Target, ribonuclease VapC from Actinomycetes: MTLVDVGVWLAAVWGKHQHHEVAATWIDEHPGNLLFCRVTQTGLLRLLSNPSVMGSDVVTRSGAWRVFDQLLEDERISWVDEPMELEGVFRAVSAREDNSHKLWTDDYLAAFAQTASVELATLDRKLAARYPSVQVVTLGTGAH

Starting binder, a nanobody: EVQLVESGGGLVQAGGSLRLSCVASGISFFPLAKAWYRQPPGNERDWVATILLRRTKYADSVKGRFTVSRDNAKNTLYLQMNSLEPEDTATYYCWDDVRKIWGQGTLVTVSS

Modelled complex:
């Protein structure tokens, strides 16, 4: 079972994405279950409906929901509720003495994956080192 | 304006092959929610094949004979049709379910 980061979902569903072929191939060939949570679901919906991200490929909010619903037509892909113990783990990984405001979502997903005992898949090569207690799958972005 | 344009239809003998193309203009294809439908003369529009990421699904009547694929660089969806039968005679449409748009259709006629 693998919680999939928003960056991987966006790359998989958007043919102009720099990492489209890597993400789409990885999702197609993955043998286990692929998970959304509320944060990755809403993150994907927001990015697909953002013209600054998508340019001319932007969809309506209804269109973004159709993308999500079509992903869930694959029996391996499902949405899962937040684990009950999540907040304690989330606080432990995020209550740091810095002001790294861009880490909140990564901390949340890492805490989710840790609490649910699932892998976390990402395109971000720095994420594995940041969260040593999480089994991070970094997609093969051997692009230099 | 976003449009889907099919091409590659024509007259072919039973047992022959055709490759249909569907080109999107004004946008890129998403690799999700692309499908081929067909409408035989005097009949309803029937689902033929769907591509979802790299996963494909086919109607039972075309399994093993038809192959759907896409080329994102060319913004094109393909339907390779082999071992054609007279029952495959129809107008073929591509469908983008994300945007809810149809192409104009391309006629395939399979003789004898």

The site combines a hydrophobic patch on the target (Val13, Trp14, Leu48, Met54, Val59, Val67, Leu71) with polar neighbors, including Gln70, Arg66 and the acidic Asp28, Asp57, Glu73 and Asp74. All structures and outcomes here come from computer prediction, with nothing measured at the bench. Nanobody residues are numbered sequentially, and each round is compared with the incumbent, the best design so far.

## Round 1

Problem: What happens with serine in place of Ile27 in the binder's CDR1, plus tyrosine in place of Leu52 and aspartate in place of Leu53 in CDR2?

Solution: The design ranks lower. The leucines had rested against target Gln70, Glu73 and Ala12, while the isoleucine only grazed the surface. No reliable pose emerges, so the cause cannot be traced.

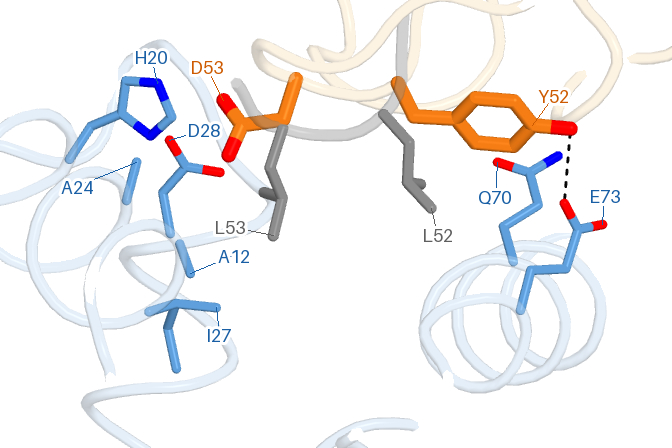
Binder Tyr52 and Asp53 near target Ala12, Gln70 and Glu73, with old side chains gray, new ones orange and target residues blue. Here and below, any dashes link polar atoms that lie close in one sampled model; the description keeps to bonds found in a majority of the models.

## Round 2

Problem: How does the binder fare with aspartate in place of Phe30 and isoleucine in place of Leu32 in CDR1, and valine in place of Lys100 in CDR3?

Solution: The set is predicted to be tolerated, and the starting design stays. Position 30 gives up target Trp14, Met54 and Val59, and position 32 loses Leu71. Removing a positive charge beside target Arg66 may compensate, as may a new salt bridge from binder Arg55 to target Asp28.

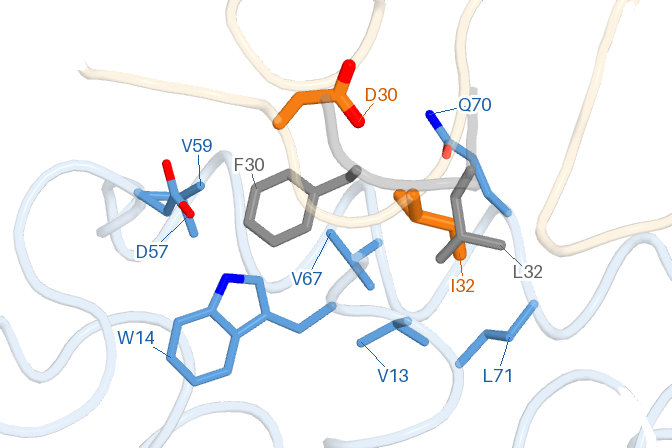
Binder Ile32 and Asp30 with target Val13, Trp14, Val59 and Val67.

## Round 3

Problem: What about asparagine in place of Gly26 and tyrosine in place of Phe30 in CDR1, with tyrosine in place of Val98 in CDR3?

Solution: This binder is less likely to bind, by the model. Its Val98 had fitted against target Gly63 and Val67, where a ring might be too bulky, but the pose is too uncertain to tell.

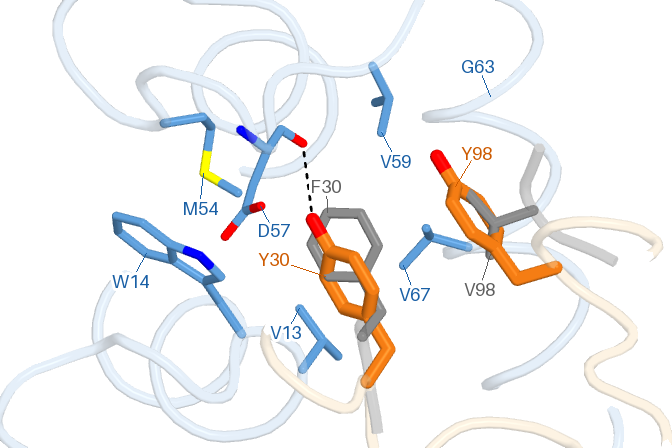
Binder Tyr30 and Tyr98 with target Trp14, Met54, Gly63 and Val67.

## Round 4

Problem: What does CDR2 do with tryptophan in place of Leu53 and lysine in place of Arg54?

Solution: The ranking hardly moves, and the incumbent stays. Tryptophan reaches beyond target Ala12 to Ala24, Ile27, Asp28 and Leu71, and hydrogen-bonds to Asp74. However, position 54 loses its salt bridge to target Asp28, and binder Ala33 its backbone hydrogen bond to target Gln70. Gains and losses seem to cancel.

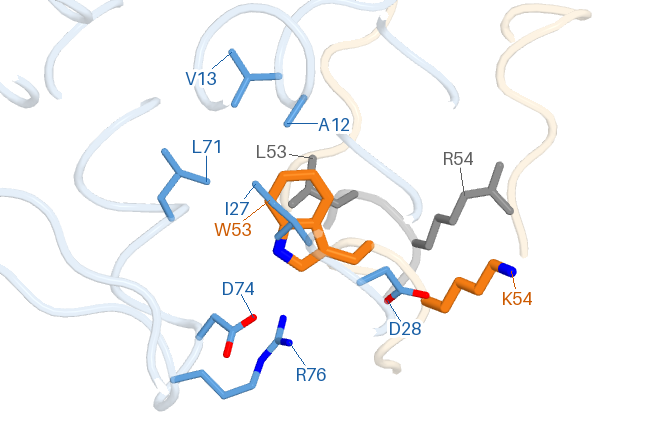
Binder Trp53 and Lys54 with target Ala12, Asp28, Leu71 and Asp74.

## Round 5

Problem: What follows from arginine in place of Ala33 in CDR1 and arginine in place of Lys100 in CDR3?

Solution: The pair is predicted to be advantageous and is carried forward. Binder Arg33 keeps the backbone hydrogen bond to target Gln70, and its long, positive side chain adds a salt bridge to Glu73. That bridge is the likelier cause, since binder Arg100 sits against target Arg66 much as lysine did, though neither substitution is tested alone.

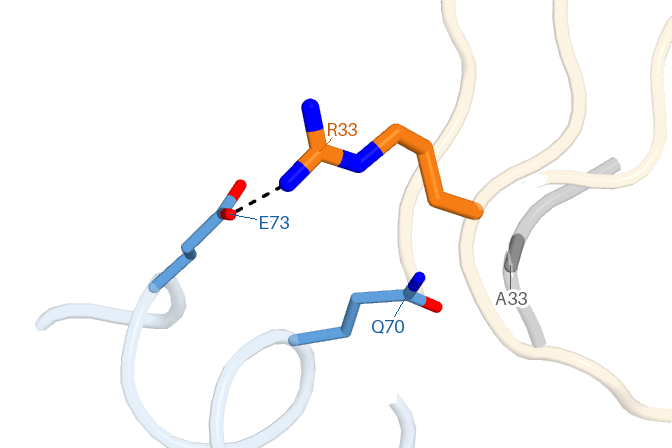
Binder Arg33 with target Gln70 and Glu73.

## Round 6

Problem: How does CDR2 take tyrosine in place of Leu52 and leucine in place of Arg54?

Solution: The design ranks lower than the incumbent. Tyrosine fails to keep the packing against target Gln70 and Glu73. Binder Leu54 touches target Thr25 and Asp28 but cannot supply arginine's hydrogen bond to the Asp28 backbone. Either loss could matter.

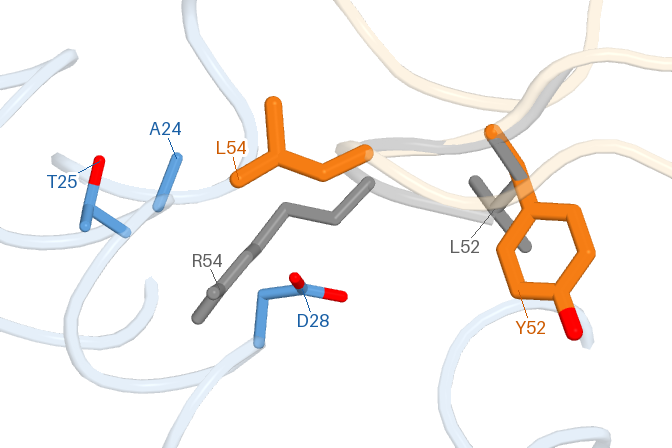
Binder Leu54 and Tyr52 with target Ala24, Thr25 and Asp28, the old binder laid onto the new pose.

## Round 7

Problem: What is the effect of serine in place of Arg55, alone, in CDR2?

Solution: The binder is more likely to bind, by the model, and becomes the incumbent. Arginine had hydrogen-bonded to the backbone of target Glu73, whereas serine makes no lasting contact. Binder Leu53 now meets target Leu71, so the smaller neighbor may let the loop settle against hydrophobic surface.

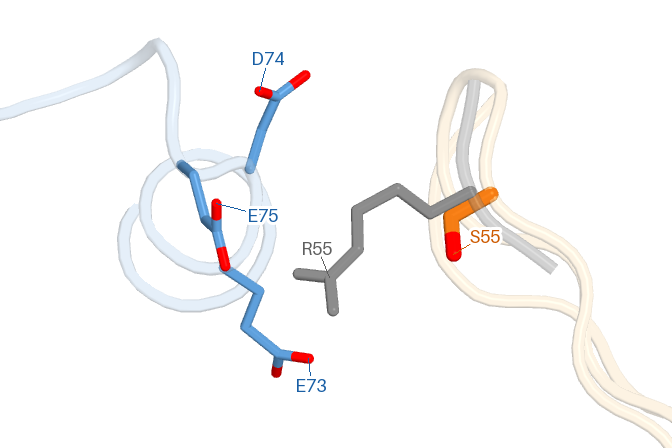
Binder Ser55 with target Glu73, Asp74 and Glu75.

## Round 8

Problem: What comes of arginine in place of Phe30, alone, in CDR1?

Solution: It is predicted to be severely damaging. The phenylalanine had covered target Trp14, Leu48, Met54, Val59 and Val67. Arginine instead forms a salt bridge with target Asp28, and binder Ser28 loses target Lys16 and Asp57. The loop appears to be drawn out of position, with no ring taking over the patch.

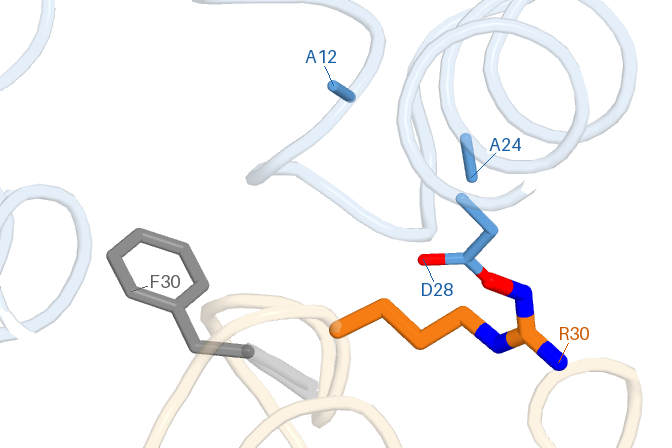
Binder Arg30 with target Ala12, Ala24 and Asp28, the old binder laid onto the new pose.

## Round 9

Problem: Where does the binder stand with leucine in place of Ile27 in CDR1 and asparagine in place of Arg99 in CDR3?

Solution: It ranks lower. The old residues touched target Ser56 and Asp57 respectively, and neither replacement holds a contact. Binder Phe29 moves onto target Val13, Leu48 and Met54, but binder Ser28 loses target Lys16 and a hydrogen bond to Asp57. The looser grip on this edge may outweigh the new packing.

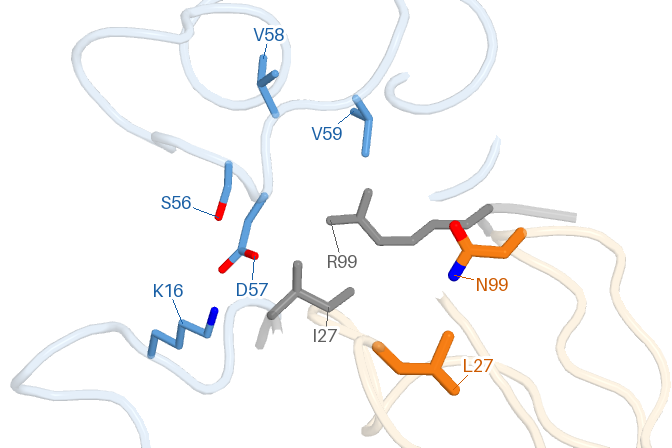
Binder Asn99 and Leu27 with target Lys16, Ser56 and Asp57.

## Round 10

Problem: What happens with isoleucine in place of Arg33 in CDR1 and alanine in place of Arg54 in CDR2?

Solution: The design is much less likely to bind, by the model. Position 33 keeps its backbone bond to target Gln70 but loses the Glu73 salt bridge, and alanine cannot hydrogen-bond to the target Asp28 backbone. This suggests that the acidic flank favors long, positive donors here, though their separate contributions are unknown.

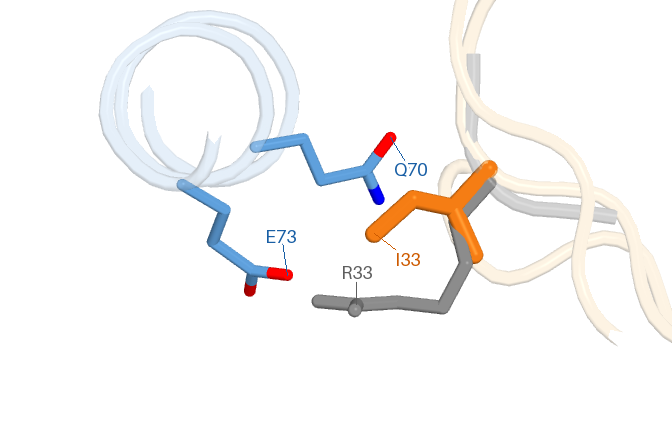
Binder Ile33 with target Gln70 and Glu73.

## Round 11

Problem: What results from tyrosine in place of Ser28 and arginine in place of Phe30 in CDR1, with tyrosine in place of Arg99 in CDR3?

Solution: The combination ranks higher and becomes the incumbent. Binder Tyr28 trades serine's hydrogen bonds to target Asp57 for packing against it, keeps Lys16, and bonds backbone to backbone with Gly15. Binder Arg30 also lies against target Gly15, while binder Tyr99 only skims the surface. Binder Phe29 now covers target Val13, Leu48, Met54, Val59 and Val67. This handover of the patch may explain why Arg30, damaging alone, is accommodated here.

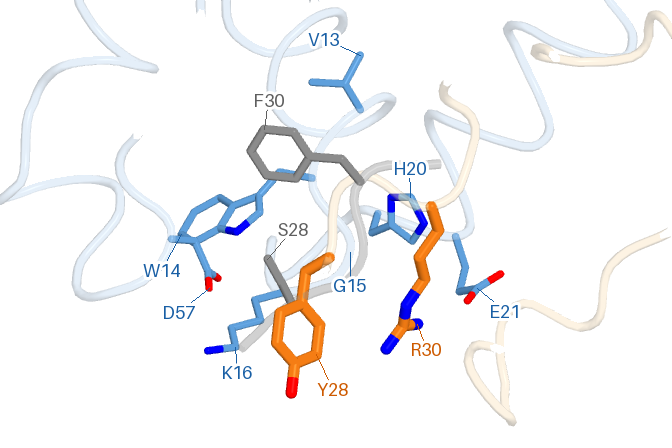
Binder Arg30 and Tyr28 with target Gly15, Lys16 and Asp57.

## Round 12

Problem: How does the binder respond to leucine in place of Phe29 in CDR1 and arginine in place of Ser55 in CDR2?

Solution: Its ranking falls far lower. Leucine touches only target Trp14, abandoning the surface the ring covered, and the restored arginine just brushes target Asp74 and Glu75. Lost hydrophobic packing is a likely cause, though arginine was already the less favored choice at position 55.

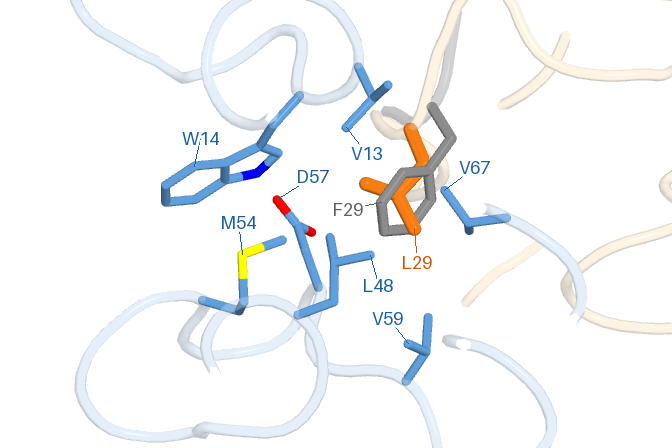
Binder Leu29 with target Val13, Trp14, Leu48 and Met54.

## Round 13

Problem: What if leucine in place of Phe29 and arginine in place of Ser55 are joined by arginine in place of Lys34 in CDR1?

Solution: The trio is predicted to be strongly damaging. Neither residue at position 34 engages the target, and binder Leu29 again reaches only target Trp14. A new salt bridge from binder Arg30 to target Asp28 apparently cannot repay the lost packing.

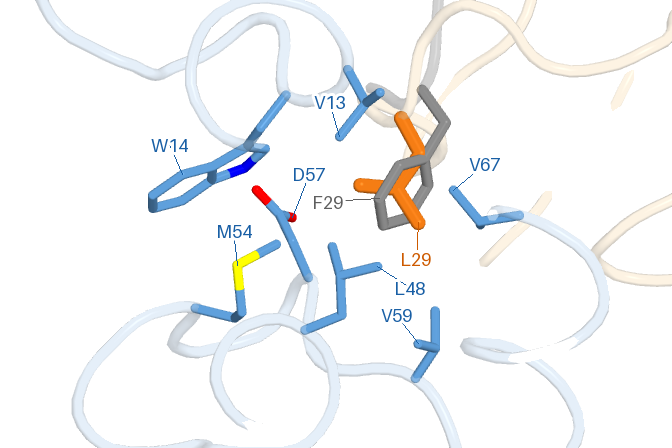
Binder Leu29 with target Trp14, Met54, Val59 and Val67.

## Round 14

Problem: How does CDR1 fare with asparagine in place of Phe29, valine in place of Leu32 and glutamate in place of Arg33?

Solution: By the model, binding is far less likely. Polar asparagine retains only target Val13, and the shorter valine loses Val13, Val67 and Leu71. Glutamate forfeits the salt bridge to target Glu73 and may repel it. All three plausibly contribute.

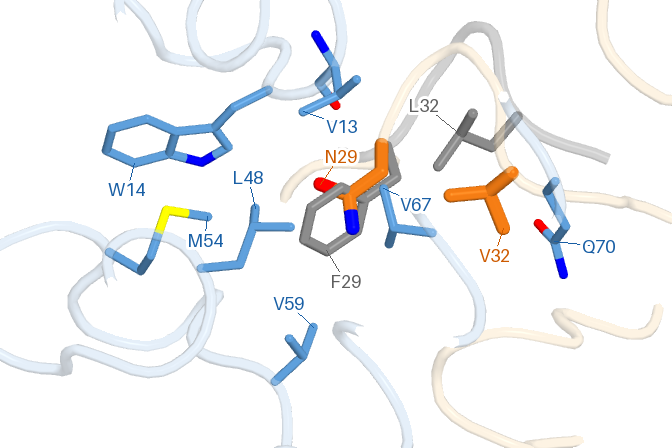
Binder Asn29 and Val32 with target Val13, Val67 and Gln70.

## Round 15

Problem: What follows from leucine in place of Phe29 in CDR1 and glycine in place of Leu53 in CDR2?

Solution: This design ranks far lower. Glycine has no side chain to meet target Leu71 and Asp74, and binder Leu29 is again confined to target Trp14. A large drop even with binder Ser55 retained points toward the missing ring, although Leu29 is never tested alone.

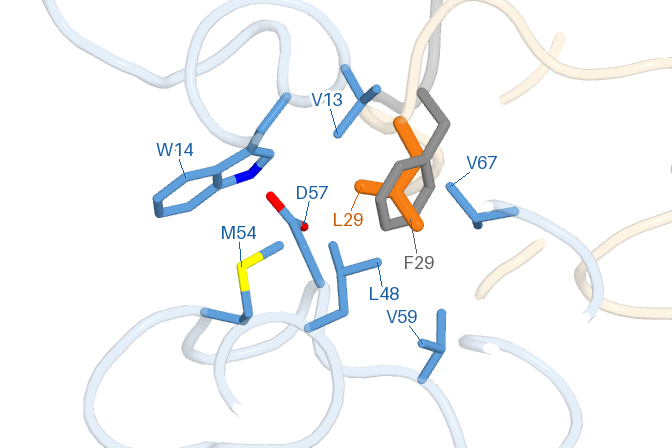
Binder Leu29 with target Val13, Trp14, Leu48 and Val59.

## Round 16

Problem: What about asparagine in place of Gly26 and isoleucine in place of Pro31 in CDR1, with phenylalanine in place of Leu52 in CDR2?

Solution: The set is predicted to be very damaging. Position 26 stays peripheral, isoleucine adds target Ala12, and phenylalanine exchanges target Glu73 for Leu71 and Asp74. Meanwhile binder Leu32 loses target Val13, and binder Leu53 loses target Leu71. Extra bulk may displace these neighbors, but the contacts do not fully explain so large a drop.

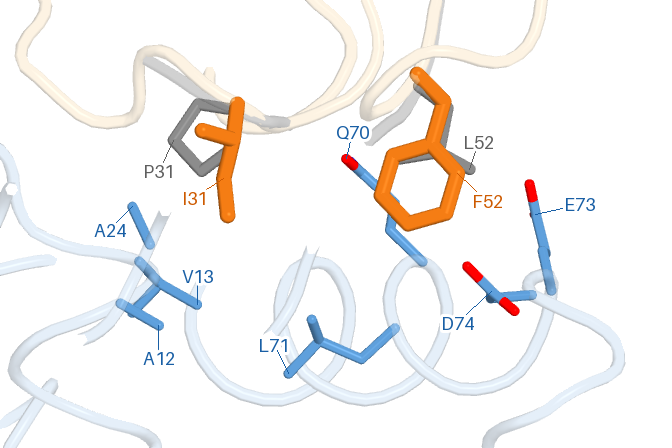
Binder Phe52 and Ile31 with target Ala12, Val13, Gln70 and Leu71.

## What the target wants

The best design comes from round 11. It ranks far higher than the start, has a confidently predicted interface, and carries the substitutions Tyr28, Arg30, Arg33, Ser55, Tyr99 and Arg100.

Final binder: EVQLVESGGGLVQAGGSLRLSCVASGIYFRPLRKAWYRQPPGNERDWVATILLRSTKYADSVKGRFTVSRDNAKNTLYLQMNSLEPEDTATYYCWDDVYRIWGQGTLVTVSS

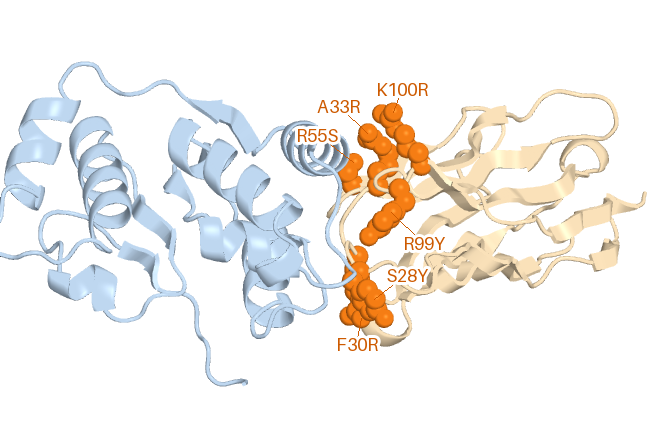
The final complex, target pale blue and binder pale orange, with side chains that differ from the start as orange spheres.

The predictions favor an aromatic ring from CDR1 on the target's hydrophobic patch, here binder Phe29, with Leu32 alongside covering target Val13, Val67 and Leu71. Binder Tyr28 holds the edge at target Gly15, Lys16 and Asp57, and a compact Val98 fits against target Val67.

On the acidic flank, they favor binder Arg33 pairing with target Glu73, a long donor at position 54 reaching target Asp28, leucine at 52, a hydrophobic side chain at 53 and a small serine at 55.

They disfavor smaller or polar residues at binder position 29, aromatic rings at 52 and loss of the positive charge at 33, although these all appear alongside other substitutions. Arginine at 30 is best avoided unless a neighboring ring takes over the patch.